# Shaping an antibody against a Helicina cadherin domain-containing protein

A lysine stood out at this site on the target, a cadherin domain-containing protein from Helicina. The starting antibody Fv met it with both an aromatic ring and an acidic side chain, reflecting lysine's double character as a greasy stalk with a charged tip.

Target sequence: MATPANIGVNNHKNVLTFDRTSSDLKDLKDRNFSFTIVDAGDGQSQAEFQIADNNGQVLRKNVSKPFPAGAIQKKSAKLTKDAYVVEVKKQSNITLDDYF

Starting antibody: VH: DVQLQESGPSLVKPSQTLSLTCSVTGDSINDGFWSWIRKFPGNRLEYMGFVFFSGLTNYNPSLKSRISITRDTSKNQYYLDLNSVTTEDTATYYCANLQYGYWGQGTLVTVSA VL: DIVLTQSPATLSVTPGNSVSLSCRASQSVEQFLHWYQQKSHESPRLLIKYGTYRRSGIPSRFSGSGSGTDFTLSINSVETEDFGMYFCQQDLSRPVTFGGGTKLEIK

Co-folded model of the target and the binder:
């Protein structure tokens, strides 16, 4: 059964981090992680984060609060030793902590 | 303006393999989860499985020995193969990306001798 | 598998009246419960994501509530185009599962 992922926020660097140091996550690869921005209606979007194991079973899942459509966009994502790191592009009036 | 379109035979004989194609336009299958879902007579929906952009697959255990979902990213298409079909596999088959709420129009496949 | 139980199986309503459709999960799906409408000969149409968030283009008479195991889709002042099947769907646990549906029909 999946548990929520805690999201680290670096608003100055436009980076979201998802800890992967626990034993059930440490051997996973990039393909097991997903960060997707989806339509939320009323001119808004949400970000959905998910980690699945090699059998496709969901291990962690989270969804952001809604933000204005286009206000936050995925720029890149990479897996590091300790975290899945997502770089975003955001509008200057956005504080990532308000949504994550 | 993302569109998903199923194509393939509408009639398949028992014991044969049902093979369908989903053609995706307006978005790339290089991101997200690309699924097959079927609707039986009587309005029951069954999630069959997905292929993830990385090639990772997940299949409903009820179909695991019979199902294969594959992709061709150069054609922006993904595929369903369902082996050893019986009349119980008669259904409307949809390709879908549930993260975004994208569904194809559906294609009725009848399994009949 | 997580079983989603929808009730009632059929709901007859006179246009203009309001209705509520229930979806109950066999174990918590948190907010990862989504609502679809499917009219005859059409593909499912996503109405509500994450229990409460109405999709772009969906009329405001549709609303969702609940989390965990008990979810409700409400339709205020049902219109004639609203008749059809309504499904809930969860994607917290694999496999993804759908409810058995509620048929909304004219009284």
């Amino acid at each position: 059964m999946a548990t929520p992922a805690n999201i680290g926020v670096n608003n100055h660097k436009n980076v979201l981090t998802f800890d992967r140091t626990s034993s059930d996550l440490k051997d996973l690869k990039d393909r097991n992680f997903s960060f997707t921005i989806v339509d939320a209606g009323d001119g808004q979007s949400q970000a959905e984060f998910q980690i699945a194991d090699n059998n496709g079973q969901v291990l962690r899942k989270n969804v952001s609060k809604p933000f204005p459509a286009g206000a936050i966009q995925k720029k890149s994502a990479k897996l590091t030793k300790d975290a899945y790191v997502v770089e975003v592009k955001k509008q200057s009036n956005i504080t990532l902590d308000d949504y994550f | 303006d993302v569109q998903l379109q199923e194509s393939g035979p509408s009639l398949v004989k028992p014991s044969q393999t049902l093979s369908l194609t989903c053609s995706v336009t307006g978005d790339s299958i290089n991101d997200g989860f690309w699924s097959w879902i079927r609707k039986f007579p009587g309005n029951r929906l069954e999630y069959m499985g997905f292929v993830f952009f990385s090639g990772l697959t997940n299949y409903n255990p009820s179909l695991k020995s019979r199902i294969s979902i594959t992709r061709d990213t150069s054609k922006n298409q993904y595929y369903l193969d369902l082996n050893s079909v019986t009349t119980e596999d008669t259904a409307t088959y949809y390709c879908a990306n549930l993260q975004y709420g994208y569904w194809g129009q559906g294609t009725l496949v009848t399994v009949s001798a | 598998d997580i079983v989603l139980t929808q009730s009632p199986a059929t709901l007859s309503v006179t246009p203009g009246n309001s209705v509520s459709l229930s979806c109950r999960a066999s174990q918590s799906v948190e907010q990862f419960l989504h609502w679809y409408q499917q009219k005859s000969h059409e593909s499912p149409r996503l109405l509500i994501k994450y229990g409460t968030y109405r999709r772009s283009g969906i009329p405001s008479r549709f609303s969702g509530s609940g989390s965990g195991t008990d979810f409700t889709l409400s339709i205020n002042s049902v219109e004639t185009e609203d008749f059809g099947m309504y499904f809930c769907q969860q994607d917290l646990s694999r496999p993804v599962t759908f409810g058995g549906g509620t048929k909304l029909e004219i009284k």

All structures and binding effects here were computed rather than measured, and they may be mistaken.

Antibody residues are labelled heavy or light, and all others belong to the target. Numbering runs sequentially along each chain, with no antibody numbering scheme. Each design was built on, and compared with, the baseline, meaning the best design up to that point.

## Design 1

Heavy S54→N replaced a serine resting against target R31. Light R94→Y replaced an arginine that hydrogen-bonded to Q50 and the G56 backbone and lay against Q57 and V58. Under these mutations, the interface was predicted to become stronger, and both entered the baseline.

The asparagine added a hydrogen bond to the R31 backbone, while the tyrosine kept only the V58 contact. The new bond may have helped, or a ring may have suited the nonpolar valine, but neither mutation was tested alone.

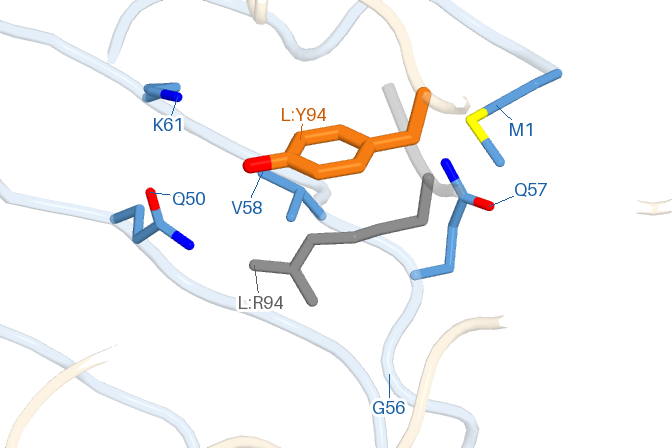
Light R94→Y near target Q50, G56, Q57 and V58, with the old side chain gray, the new one orange and target residues blue. Each close-up shows one of several predicted models, with close polar atoms joined by dashes; the discussion ignores those that don't recur across predictions.

## Design 2

Light R55→L changed an arginine that now only grazed D39 and G41, and light Y94→R took the tyrosine off V58. Predicted binding was far worse, so the baseline stood.

The leucine stayed at the fringe, and the arginine touched V58 and regained its bond to the G56 backbone. Recovering a hydrogen bond was evidently no guarantee of a better interface.

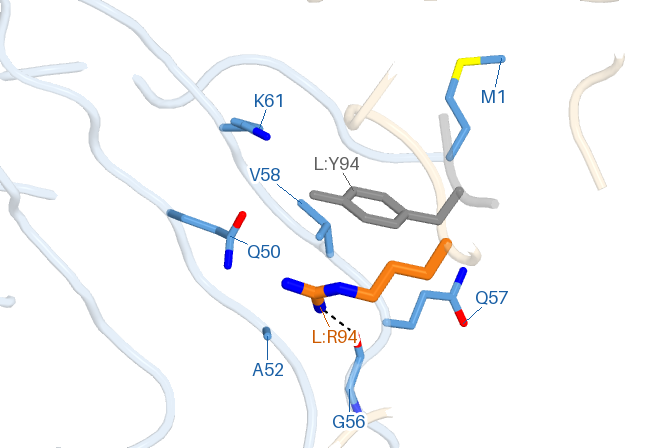
Light Y94→R beside target Q50, G56 and V58.

## Design 3

Heavy F53→W enlarged a ring that brushed target R31 and F33, while light P95→E replaced a proline with no lasting target contact. The pair seemed to leave modelled affinity far lower and was dropped.

No reliable bound arrangement emerged, so contacts could not explain the loss. Proline restricts the backbone, and removing it may have unsettled the loop carrying light Y94.

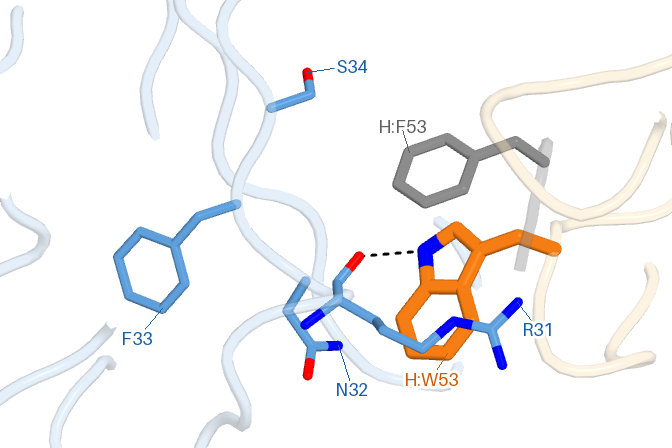
Heavy F53→W near target R31, N32, F33 and S34.

## Design 4

Light F32→R removed a ring lying across K61, N62 and V63, and light R55→N shortened the side chain skimming D39 and G41. Against the baseline, the computed outcome was strongly negative for binding, and neither was kept.

The antibody could not be placed with confidence. Plausibly, arginine both gave up the flat packing surface and brought a positive charge too near K61.

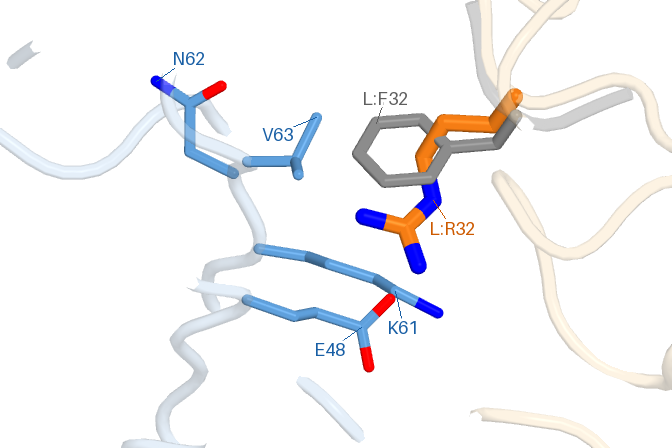
Light F32→R, laid onto the earlier design's pose, near target E48, K61, N62 and V63.

## Design 5

Heavy F52→N replaced a ring resting on S34, and light R55→Q removed the charge at the edge of D39 and G41. With this pair, the interface was predicted to become much stronger, and both mutations joined the baseline.

Heavy N52 hydrogen-bonded to the R31 backbone, while light Q55 remained peripheral. Heavy F33 settled against S34, and light Y94 gained a backbone hydrogen bond to Q57, although the bonds from heavy N54 to R31 and heavy Q99 to E48 disappeared. The smaller polar residue at heavy 52 may have let the interface reseat, but its contribution was not isolated.

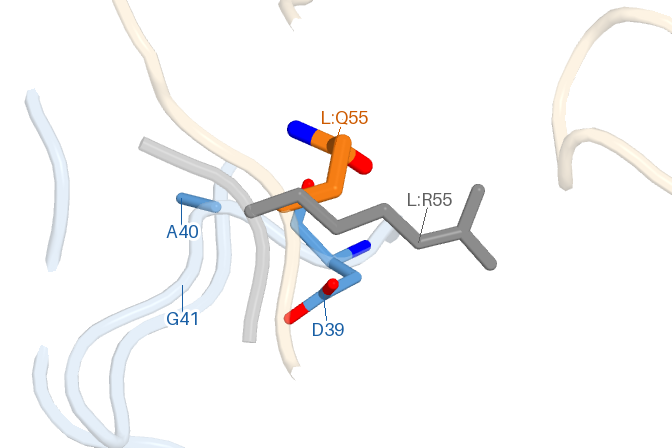
Light R55→Q beside target D39, A40 and G41.

## Design 6

Heavy Y100→L replaced the ring covering T36 and V38. Light D91→W replaced an aspartate that sat near the like-charged E48 and held K61 through a salt bridge and a backbone hydrogen bond. Modelled binding was far worse, and the baseline held.

The leucine scarcely reached its strand, and the tryptophan kept the backbone bond but lost the salt bridge. Any relief from repulsion by E48 was apparently outweighed.

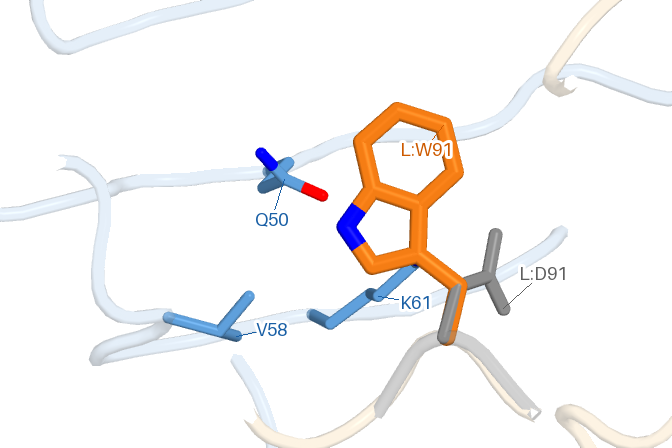
Light D91→W near target Q50, V58 and K61.

## Design 7

Heavy Y100→I again changed the ring over T36 and V38, while light S56→R replaced a serine hydrogen-bonded to D39 through backbone and side chain. This appeared to leave predicted affinity lower, and the pair was set aside.

The isoleucine packed against V38 alone, and the arginine traded the serine's bonds for packing and a salt bridge with D39. Heavy N52 and heavy Q99 also lost their bonds to R31 and T36. The charge pair probably could not repay these losses.

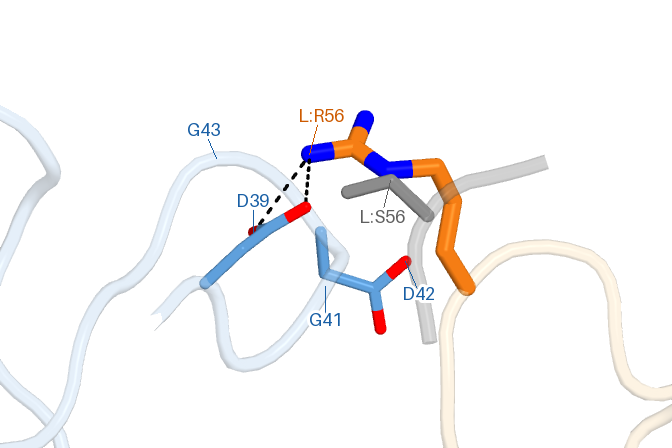
Light S56→R near target D39, G41 and D42.

## Design 8

Heavy T57→N altered a threonine lightly touching target N54, N55 and G56, and light F32→L replaced the ring on K61, N62 and V63. Relative to the baseline, the computed result was sharply negative for binding, so neither was retained.

No dependable complex was obtained. Leucine adds no charge, which hinted that losing the ring at light 32 was costly in itself, though the heavy mutation could have contributed.

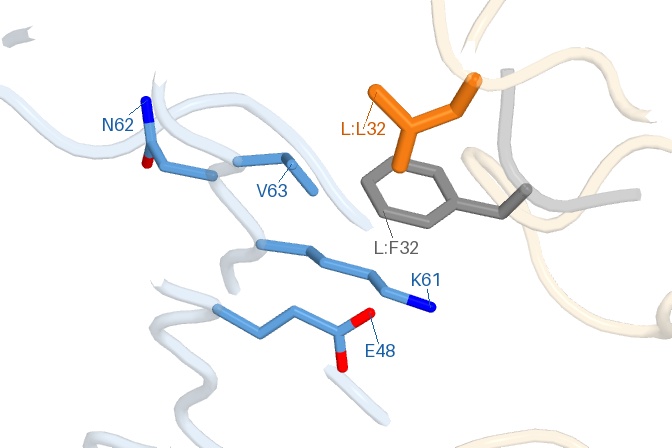
Light F32→L beside target K61, N62 and V63.

## Design 9

Heavy Y100→W enlarged the ring on T36 and V38. Light Y94→N replaced the tyrosine that leaned on V58 and made a backbone bond to Q57. Under these mutations, the interface was expected to become weaker, and the baseline stayed.

The tryptophan preserved the packing and added a bond to the I37 backbone. The asparagine bonded to the G56 backbone but let go of Q57 and V58, making it the likelier, though unproven, source of the loss.

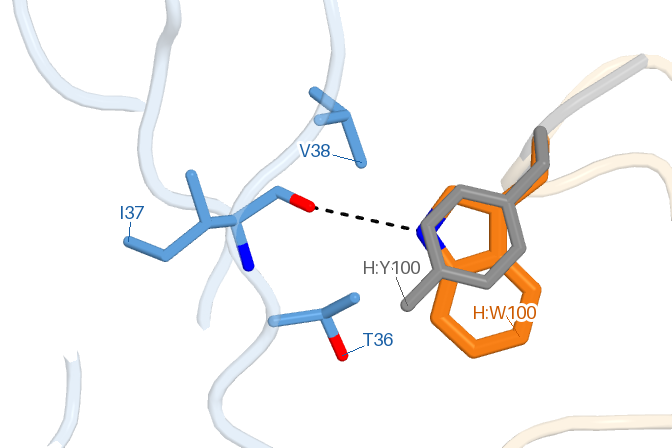
Heavy Y100→W against target T36, I37 and V38.

## Design 10

Heavy Y100→G stripped away the side chain covering T36 and V38, and light D91→P removed the acidic partner of K61. Binding was predicted to be far worse, and both were discarded.

The bound geometry was uncertain. Glycine offers no side chain for packing, and proline has no charge and constrains its loop, so both contact patches may have suffered.

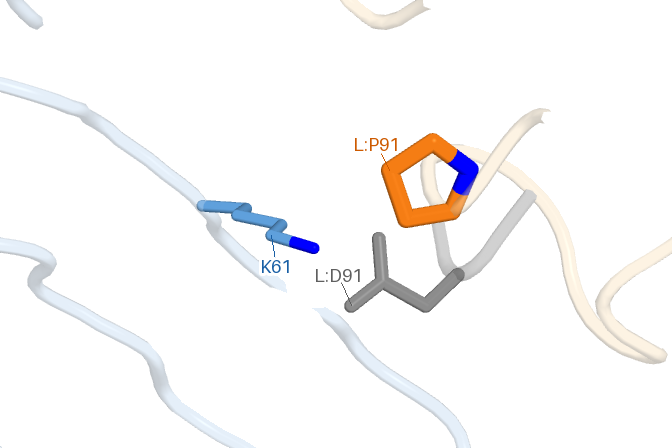
Light D91→P beside target K61.

## Design 11

Light Q27→F changed a glutamine just within reach of M1, and light Q55→R restored arginine where glutamine skirted D39, A40 and G41. The pair seemed to leave computed affinity about where it was, and the baseline was unchanged.

The phenylalanine hardly engaged M1. The arginine packed against D39, forming a salt bridge and a bond to its backbone, without evident net benefit. This suggested, without proving, that the gain in design 5 owed more to heavy N52.

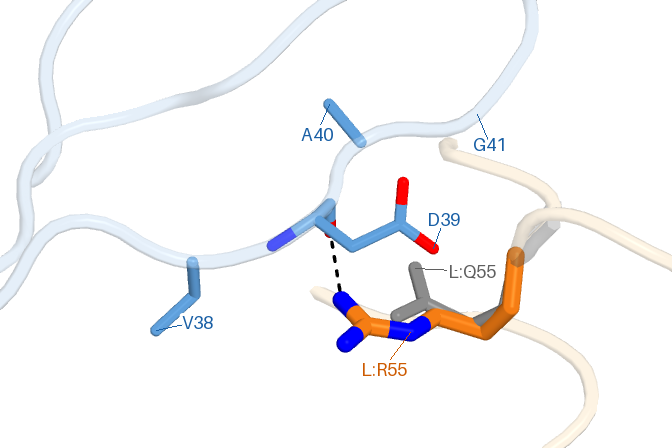
Light Q55→R near target D39, A40 and G41.

## Design 12

Light F32→L removed the ring on K61, N62 and V63. Light Y50→H replaced a tyrosine that lay against Q46 and V63 and hydrogen-bonded to E48. Compared with the baseline, the computed effect on binding was strongly negative, and neither was adopted.

The histidine bonded to Q46 and E48 and still touched V63, but the leucine reached only K61, and light Q31 also lost V63. Thinner coverage of that valine was a plausible cause.

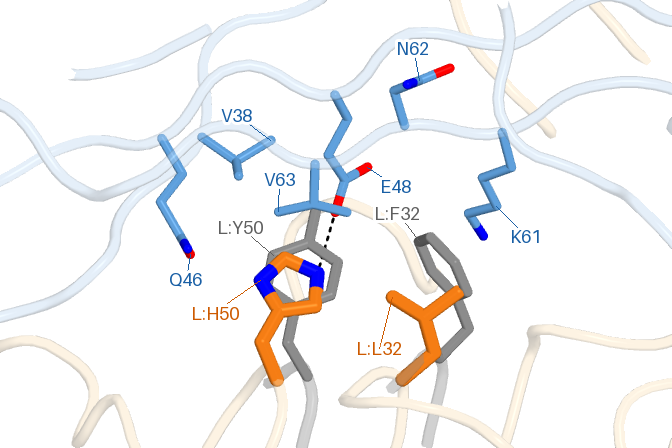
Light Y50→H and light F32→L among target Q46, E48, K61, N62 and V63.

## Design 13

Light Y53→D replaced a ring resting on Q46 and P66, and light S93→N changed a serine glancing off Q57. With these mutations, the interface was predicted to become much weaker, so the baseline remained.

There was no trustworthy placement to inspect. Aspartate would probably cover proline poorly, and it added negative charge facing an already acidic region of the target.

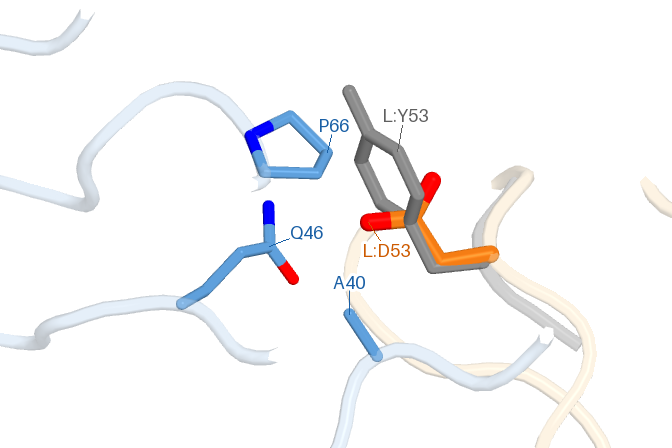
Light Y53→D, laid onto the earlier design's pose, near target A40, Q46 and P66.

## Design 14

Light Q55→L altered the glutamine bordering D39, A40 and G41, while light Y94→R replaced the tyrosine engaging Q57 and V58. Modelled binding was far worse, and the pair was rejected.

The arginine touched V58 and bonded to Q50 and the G56 backbone, but the Q57 bond vanished, as did bonds from heavy N52 to R31, heavy Q99 to T36 and the light S56 backbone to D39. The leucine remained marginal. As in design 2, these residues arrived together, so either might have disturbed the fit.

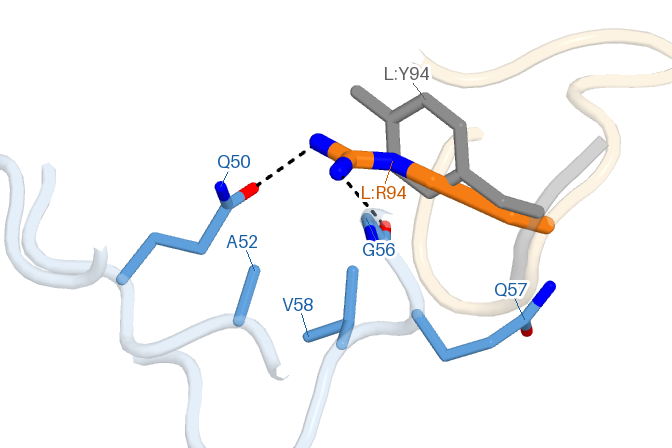
Light Y94→R near target Q50, G56, Q57 and V58.

## Design 15

Light Y50→N shortened the residue contacting Q46, E48 and V63, and light S56→R replaced the serine bonded to D39. Together they appeared to leave predicted affinity far lower, and neither was carried forward.

Both new side chains made only glancing contact. Salt bridges formed from light K49 to E48 and light R54 to D42, but seemingly could not replace close packing and hydrogen bonds.

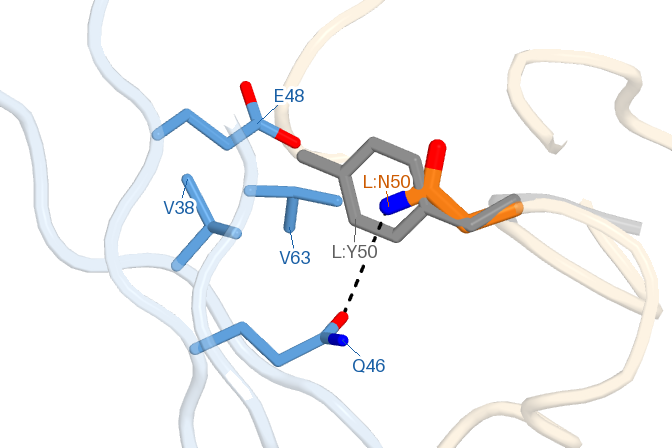
Light Y50→N near target V38, Q46, E48 and V63.

## Design 16

Heavy N52→M removed the amide bonded to the R31 backbone, and heavy G55→N replaced a glycine that grazed the same residue. Against the baseline, the computed outcome was negative for binding, and both were dropped.

Methionine, which cannot donate a side-chain hydrogen bond, only brushed R31, and the new asparagine found no stable partner. Heavy N58 also lost its bond to the backbone of target N55, perhaps because replacing glycine reshaped the loop.

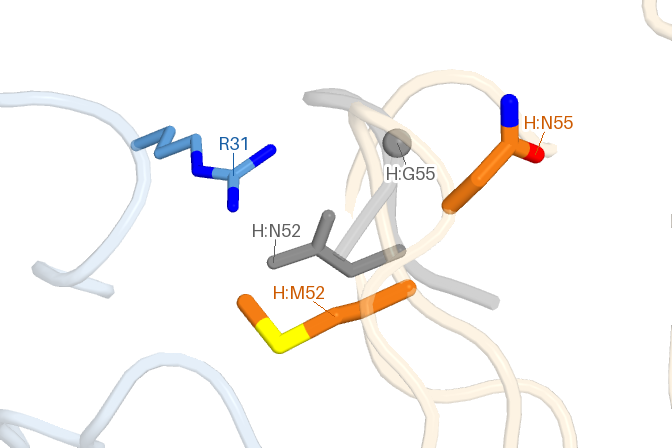
Heavy N52→M and heavy G55→N beside target R31.

## Design 17

Heavy L56→R replaced a leucine lying against target N54, and light Y94→H put a smaller ring where tyrosine met Q57 and V58. Under this pair, the interface was predicted to become much weaker, leaving the baseline in place.

The complex was too uncertain for its contacts to be read. Positive charge near target K29 and R31, or poorer coverage of V58, might have been responsible.

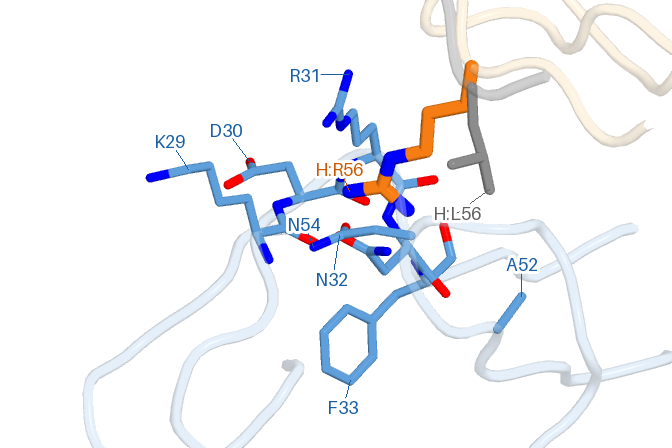
Heavy L56→R, laid onto the earlier design's pose, near target K29, D30, R31 and N54.

## What the target wants from a binder

Design 5 was the best overall, carrying heavy F52→N, heavy S54→N, light R55→Q and light R94→Y. Its predicted binding was far better than that of the start, and its interface was modelled with confidence.

Final antibody: VH: DVQLQESGPSLVKPSQTLSLTCSVTGDSINDGFWSWIRKFPGNRLEYMGFVNFNGLTNYNPSLKSRISITRDTSKNQYYLDLNSVTTEDTATYYCANLQYGYWGQGTLVTVSA VL: DIVLTQSPATLSVTPGNSVSLSCRASQSVEQFLHWYQQKSHESPRLLIKYGTYRQSGIPSRFSGSGSGTDFTLSINSVETEDFGMYFCQQDLSYPVTFGGGTKLEIK

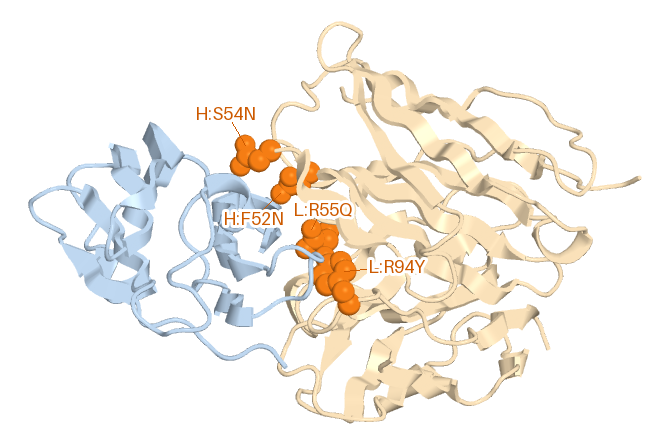
The whole final complex, with the target pale blue, the antibody pale orange and side chains that differ from the start as orange spheres.

Because mutations always came in pairs, preferences at single positions remained inferences. The predictions favored broad aromatic side chains across the site: light F32 on K61, N62 and V63, light Y50 on Q46 and V63, light Y53 on Q46 and P66, light Y94 on V58, and heavy Y100 on T36 and V38. Around those rings they favored short polar residues, with heavy N52 bonding to the R31 backbone, light S56 holding D39 and acidic light D91 pairing with K61. Light 55 appeared to accept glutamine or arginine.

The predictions argued against exchanging those rings for smaller or charged side chains and, more tentatively, against disturbing loop residues such as light P95 and heavy G55. They also disfavored giving up close packing or existing hydrogen bonds in return for a new salt bridge.